The starting design was an 83-residue helical minibinder, modelled with its first helix lying against a largely helical surface of the mitochondrial pentatricopeptide repeat-containing protein At3g56030 from Arabidopsis thaliana. All structures and binding outcomes described here were computed, not measured in an assay.

Target sequence: STVNPNPTASPGRRTCVEFDNLIFKAGSSGDFEAVRRLLNSRVVNACFNTTATFKFLTNTDSYSSSLEDLRRILPQTDAGYTRKHSYETLIARLCKLGRIDDALVLINDMAIGEFGLSTCVFHPILNTLTKKNRIEEAWRVVELMRSHAIPVDVTSYNYFLTSHCYDGDVAEASRVLRKMEEEEEGVMSPDTRTYDALVLGACKSGRVEAAMAILRRMEEEGLSVLYATHAHVIGEMVESGYYALSVEFVMAYAGKDKRLDEENLGSLASKLIKRKRFKEAKMVLKEMSVRGLRMGDALREFHEKNVLQS

Starting design: SRAWLLLLINWLILMATQLIQEGDLREAIELLQLALEYANELGNPELISLIQRLLKAVDKGDLDEAARQLLTALEKLFQLEKR

Structure prediction before any mutation:
Amino acid sequence: STVNPNPTASPGRRTCVEFDNLIFKAGSSGDFEAVRRLLNSRVVNACFNTTATFKFLTNTDSYSSSLEDLRRILPQTDAGYTRKHSYETLIARLCKLGRIDDALVLINDMAIGEFGLSTCVFHPILNTLTKKNRIEEAWRVVELMRSHAIPVDVTSYNYFLTSHCYDGDVAEASRVLRKMEEEEEGVMSPDTRTYDALVLGACKSGRVEAAMAILRRMEEEGLSVLYATHAHVIGEMVESGYYALSVEFVMAYAGKDKRLDEENLGSLASKLIKRKRFKEAKMVLKEMSVRGLRMGDALREFHEKNVLQS
Amino acid sequence: SRAWLLLLINWLILMATQLIQEGDLREAIELLQLALEYANELGNPELISLIQRLLKAVDKGDLDEAARQLLTALEKLFQLEKR
């Protein structure tokens, strides 16, 4: 080309934030042709969909009109991964808005069109439904997955398991584990999120010893224990009055992440002080000092007065 | 597959342990009966026998025997999982 049609409109390439802002402005004003162009051009600039990409979709009075326009332009975006990713991002946005039926319409669009369906497009739908305790609807989505020959993966089942475990419903959690066993076409294994859900279930049921046994098994299998998992167990130990055990627990798992250690030991010390368990609190604070872990102002003052000066 | 059945059995036995300690023996028996169903599916005669003895001890209120059978069952599950 011998002509530069835009001779200094931009001194460089756009940033990913600039693309998100432009898409928001275009979508909010109803300029869906501009949205289509921006979606296509951001990939050339190594900018991909984010949680902000479809943020303009929030108006319930015009939501069906805006969604219908989006449904029209999405098949006109780049083919393959880029187009599939835009559908996935929009589905996740609709789930965040609570618009599950609309998300399912997009699933059907993908199934009828020239794109492949994969298990991951169903994840935000299952996650949303299980978190809202709409369990029967979530199982119907699983049936939809099976009708399209889409494998139900461990992540999908973990959403159900986590929901039942959060409620402390051991029987229903066990039924989900049984269903996971039945899906054993050679590729599904328990993962870190599976064990995290079981630890949560034990904690919610007040069964600290079971929670600890599951954590020990995770460690023996070489699985990384999630930060939230440690926090749940520490909280339940203190709530159940297992003060000495909580000190042993935090000491056994400390040493792998300094920030995690600061949060867990600090939180434990504060909870022990609140419950007037000063002997145990002093043990935790002494260990924090030995390990060079930071304390908040209140803990530092307690430590200086009760540990260092004694 | 075998990993999932072992995980399920282990989960049920562990959850029953605390119920026994708290005196909720009826609920503990329900969990152990489920564990027995799954042990039958696994097909391990020693584990089946251990869970049956555990159920019997809990039903009779023989807590010393229940504790012994609990430890034995958990050890057997650990051995089976090491494979």

Near the beginning of that helix, binder W4 and L7 met the target loop around P190 and the helices beside it. Binder L8, W11, L14 and M15 continued along a mostly nonpolar stretch that included target V170, L177, L198 and A213. Salt bridges lay around the edges, joining binder E27, E41 and E81 to target R207, R178 and R217, respectively. This sequence served as the first working design, and each mutant was built on, and compared with, the working design of the moment.

The L12M mutant was far less likely to bind, by the model. Binder L12, on the first helix, had only grazed target V170 and S174, yet with methionine there the binder could not be placed with confidence. Such light contacts did not explain so large an effect. The branched leucine may have supported the binder's own packing in a way the flexible methionine could not.

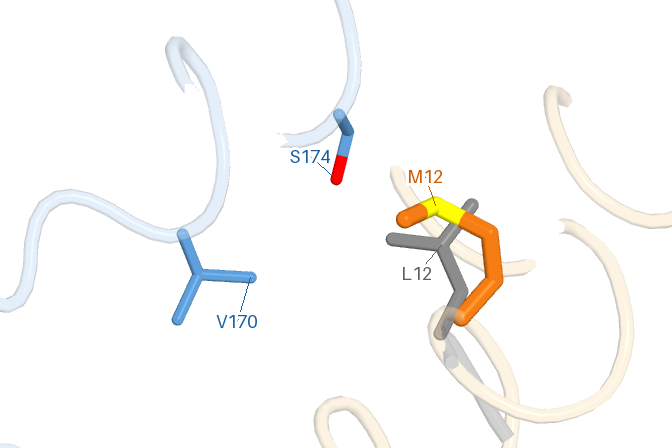
The L12M swap beside target V170 and S174, with the old side chain in gray, the new one in orange and target residues in blue. Here and below, any dashes link polar atoms that lie close in one sampled model; only those that persist from model to model count as bonds in the text.

W4Y made binding more likely in the model and was carried forward. The tryptophan had lain against target M180, E181 and the M188–P190 loop, also reaching V154, L177 and T194. Tyrosine gave up those last contacts, hydrogen-bonded to the backbone of target S189 in place of M188, and bonded to target E181 through its own backbone. Nearby, binder L5 gained a backbone hydrogen bond to target E181 and binder A3 met target P190, while binder W11 shifted from target S174 and L177 toward C165. The smaller ring may have let the start of the helix settle more favorably.

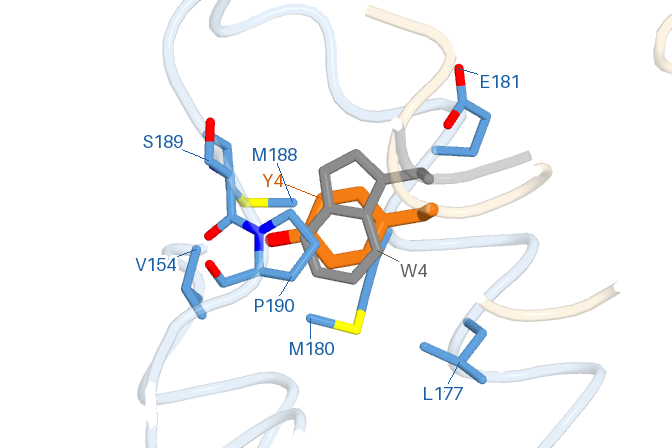
The W4Y swap among target L177, M180, E181 and the M188–P190 loop.

L5N/F78N was probably less likely to bind, according to the model, and was not kept. Binder N5 preserved the leucine's packing and backbone hydrogen bond with target E181, and position 78, on the fourth helix, had no lasting contact with the target in either form. Elsewhere, binder M15 lost touch with target R207 and A210. Asparagine is a poor helix former, which could have mattered at either site, but the two swaps could not be separated.

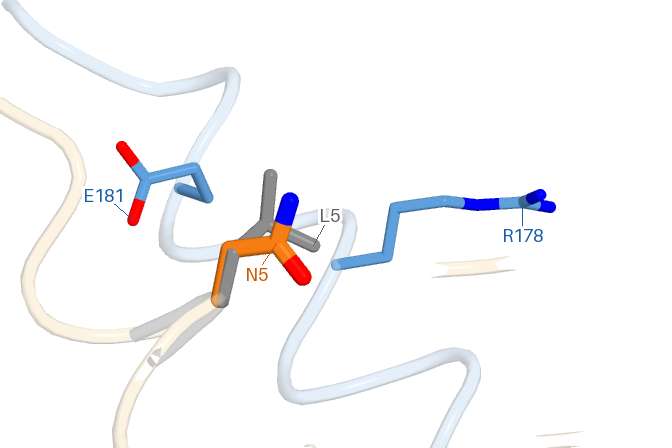
The L5N swap near target R178 and E181.

With M15S, the predicted chance of binding fell steeply. Binder M15 had stretched from the first helix across target V170, A202, R207 and A210, whereas the serine mutant had no reliable bound arrangement. A short, polar side chain presumably could not cover the surface that methionine had.

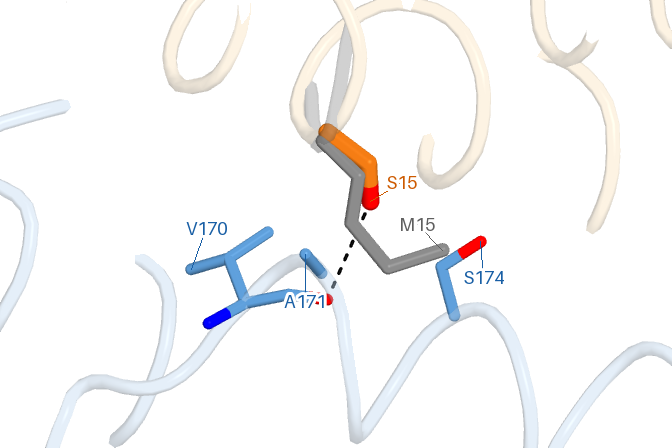
The M15S swap with target V170, A171 and S174, the old binder overlaid on the new pose.

The model rated L7W/F78H much less likely to bind. Binder L7 had nestled against target P190, Y195 and L198, while binder F78 had made no steady contact. The mutant's placement was too uncertain for new contacts to be read. Crowding by the bulky tryptophan was a plausible cause, though the histidine might also have contributed.

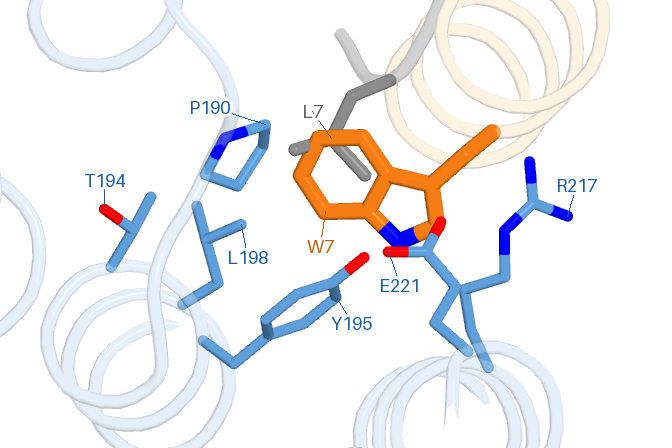
The L7W swap amid target P190, T194, Y195 and L198.

W11Y also left the binder far less likely to bind in the model. From the middle of the first helix, binder W11 had touched target C165, V170, A173, L198, G201 and I214 and hydrogen-bonded to the L198 backbone. No dependable complex emerged with tyrosine. Although it too is aromatic and can donate a hydrogen bond, its smaller ring and differently placed donor probably could not reproduce that fit. The same exchange had helped at binder position 4, so its effect depended on the surroundings.

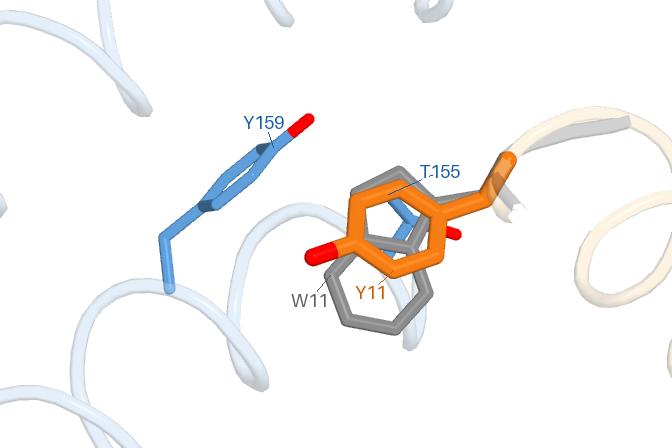
The W11Y swap with target T155 and Y159, the old binder overlaid on the new pose.

For L7R, modelled binding was much less likely. The leucine's fit against target P190, Y195 and L198 gave way to a complex the model could not settle on. Arginine is long and its charge is costly to bury, so this single swap suggested that the site suited a compact, nonpolar side chain.

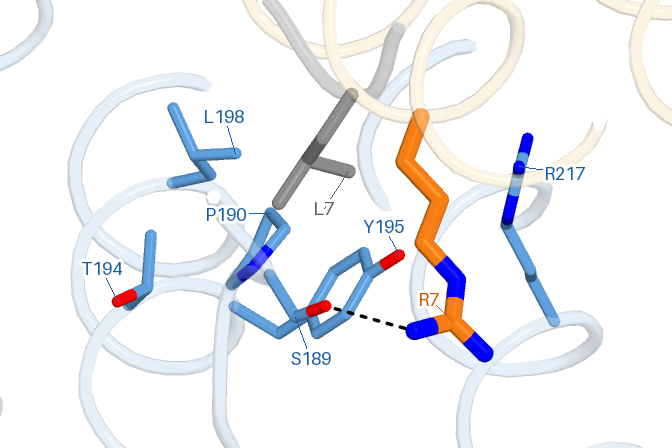
The L7R swap near target P190, Y195, L198 and R217.

N10E/F78R came out more likely to bind, by the model, and both swaps joined W4Y in the working design. On the first helix, binder N10 had only brushed target R217, and glutamate now formed a salt bridge with it. On the fourth, binder R78 reached target E220 for another salt bridge, although this brought it near the positive charge of target R217. The new charge pairs apparently outweighed that repulsion, but neither swap was tried alone, so the credit belonged to the pair.

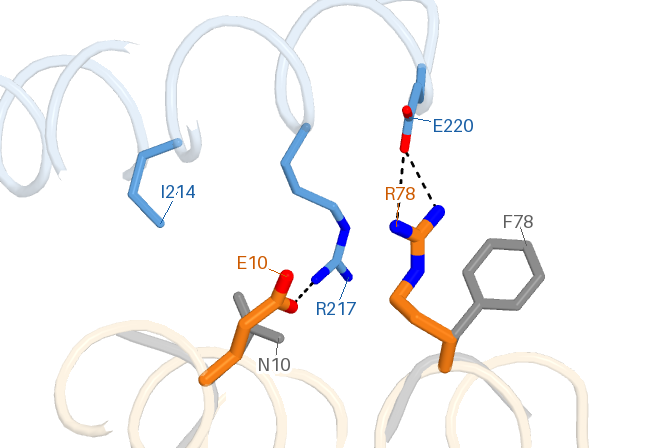
The N10E and F78R swaps beside target I214, R217 and E220.

E27W lowered the computed likelihood of binding. Binder E27, on the second helix, had formed a salt bridge with target R207, and tryptophan found no stable contact to replace it. Binder D24 took up a bridge to that arginine and binder L31 met target V170, but these adjustments seemingly fell short. The glutamate stayed.

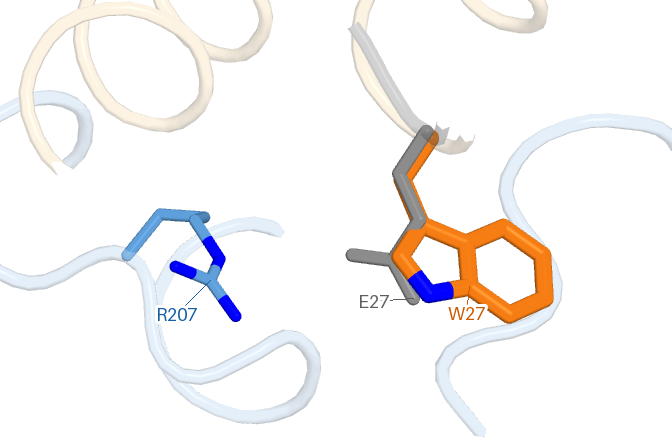
The E27W swap next to target R207.

A3H left the predicted chance of binding about where it was. Like alanine, histidine at the start of the first helix rested on target P190 and hydrogen-bonded through its backbone to target E181. The ring added no new partner, and the loss of a salt bridge between binder R2 and target E181 had little apparent net effect.

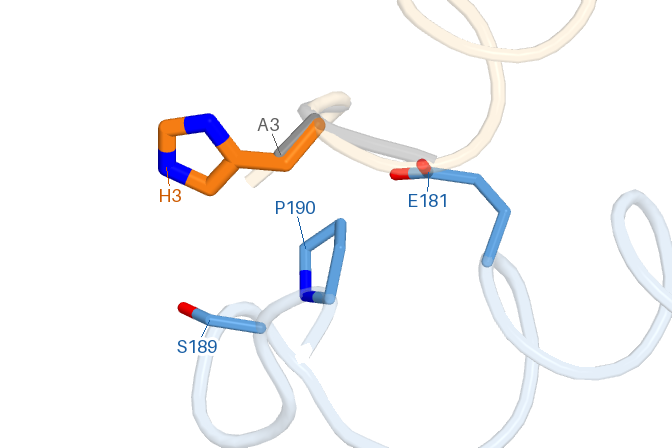
The A3H swap with target E181, S189 and P190.

The A3K mutant was, by the model, about as likely to bind as the working design, which kept its alanine. Lysine still touched target P190 but traded the backbone hydrogen bond to target E181 for a hydrogen bond to target S189. Like charges also drew close, binder R2 to target R178 and binder E81 to target E221, so gains and losses may have cancelled.

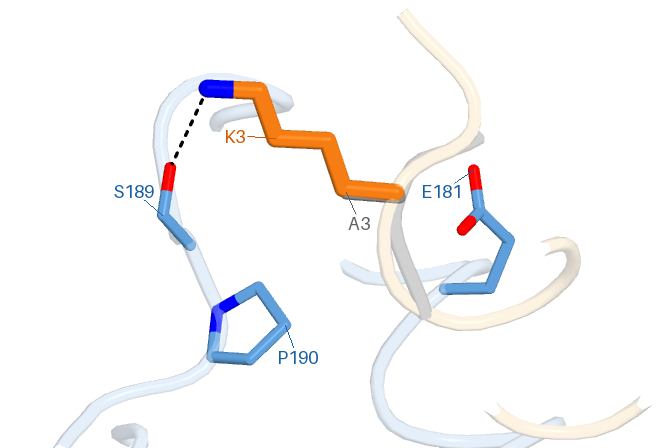
The A3K swap with target E181, S189 and P190.

A3R made binding slightly more likely in the model and entered the working design. Arginine retained the alanine's contacts with target E181 and P190 and added a salt bridge to target E221, which neither histidine nor lysine had made. The benefit may have been small because binder R3 also approached target R217, while binder E81 came near the similarly charged target E221.

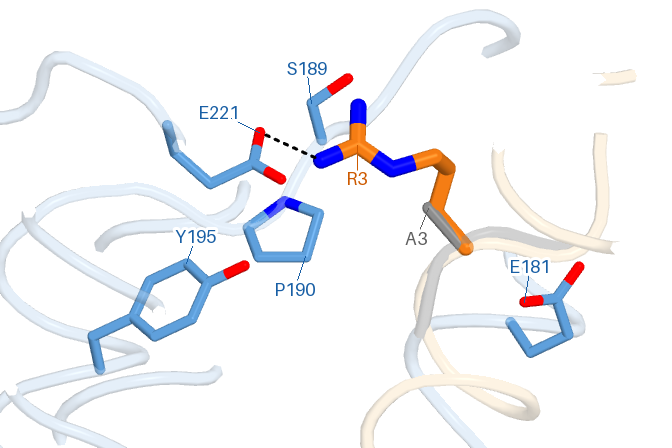
The A3R swap among target E181, P190, Y195 and E221.

Y4N was less likely to bind, the model predicted, so tyrosine remained. Asparagine kept contact with target M180, E181 and P190, touched L177, and hydrogen-bonded to the backbone of M188 instead of S189, but no longer packed against either of those loop residues. Binder R2 also lost its salt bridge to target E181, and binder R3 left target P190. Of the three side chains seen at position 4, only tyrosine bonded to the target S189 backbone, suggesting that its particular reach mattered more than size alone.

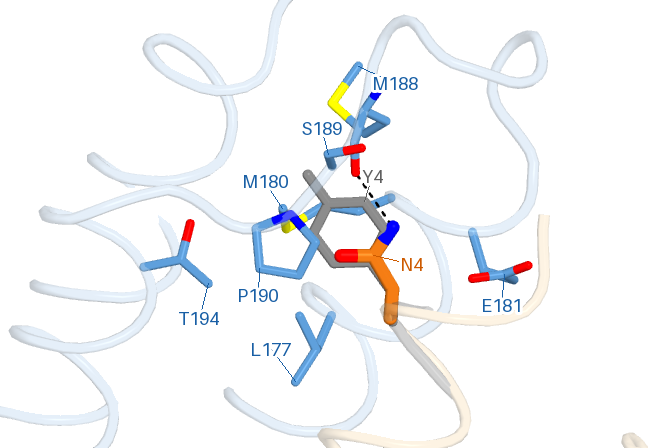
The Y4N swap beside target L177, M180, E181 and the M188–P190 loop.

L8H/L14V, with both swaps on the first helix, sharply reduced the modelled likelihood of binding. Binder H8 kept the leucine's contacts with target S174 and L177 and added hydrogen bonding to S174, while binder V14 still touched target A210, A213 and I214. These local contacts did not explain the drop, though binder R2 and R3 lost their packing on target E181 and P190, respectively. Partly burying a polar histidine, or introducing the shorter, less helix-friendly valine, could each have carried a cost. Neither swap was kept.

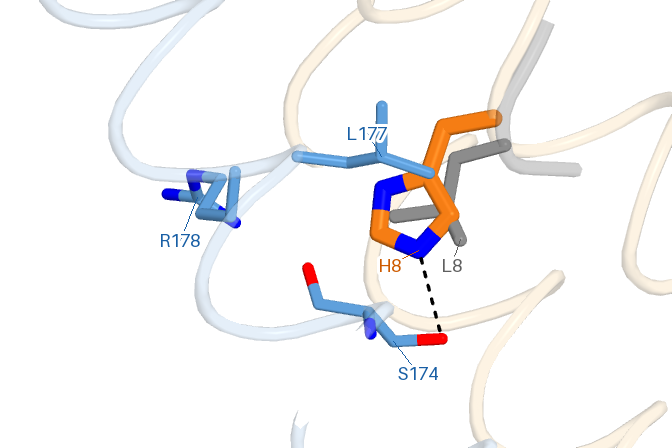
The L8H swap near target S174, L177 and R178.

The best design overall carried A3R/W4Y/N10E/F78R. By the model it was far more likely to bind than the starting design, and its interface was predicted with confidence.

Final design: SRRYLLLLIEWLILMATQLIQEGDLREAIELLQLALEYANELGNPELISLIQRLLKAVDKGDLDEAARQLLTALEKLRQLEKR

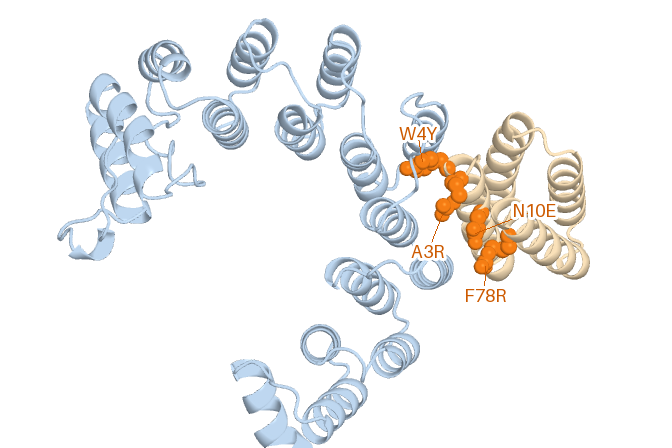
The whole final complex, with the target in pale blue, the binder in pale orange and the side chains changed by A3R/W4Y/N10E/F78R as orange spheres.

Against this target, the predictions favored a first helix with a closely fitted nonpolar face: leucine at binder position 7 against target P190, Y195 and L198, tryptophan at 11 between target V170, L198 and I214, and methionine at 15 reaching target A202 and A210. Tyrosine was the best residue tried at binder position 4, where it combined packing with a hydrogen bond to the target loop. Leucine was also preferred at binder position 12, for unclear reasons, and at 8 and 14, which were changed only together.

Around that face, the predictions favored complementary charges: glutamate at binder position 27 for target R207, glutamate at 10 together with arginine at 78 for target R217 and E220, and, by a small margin, arginine at 3 for target E221. They argued against shrinking the binder's side chains at 11 or 15, placing a positive charge or possibly a bulky ring at 7, using asparagine at 4, or trading the salt bridge at 27 for an aromatic ring.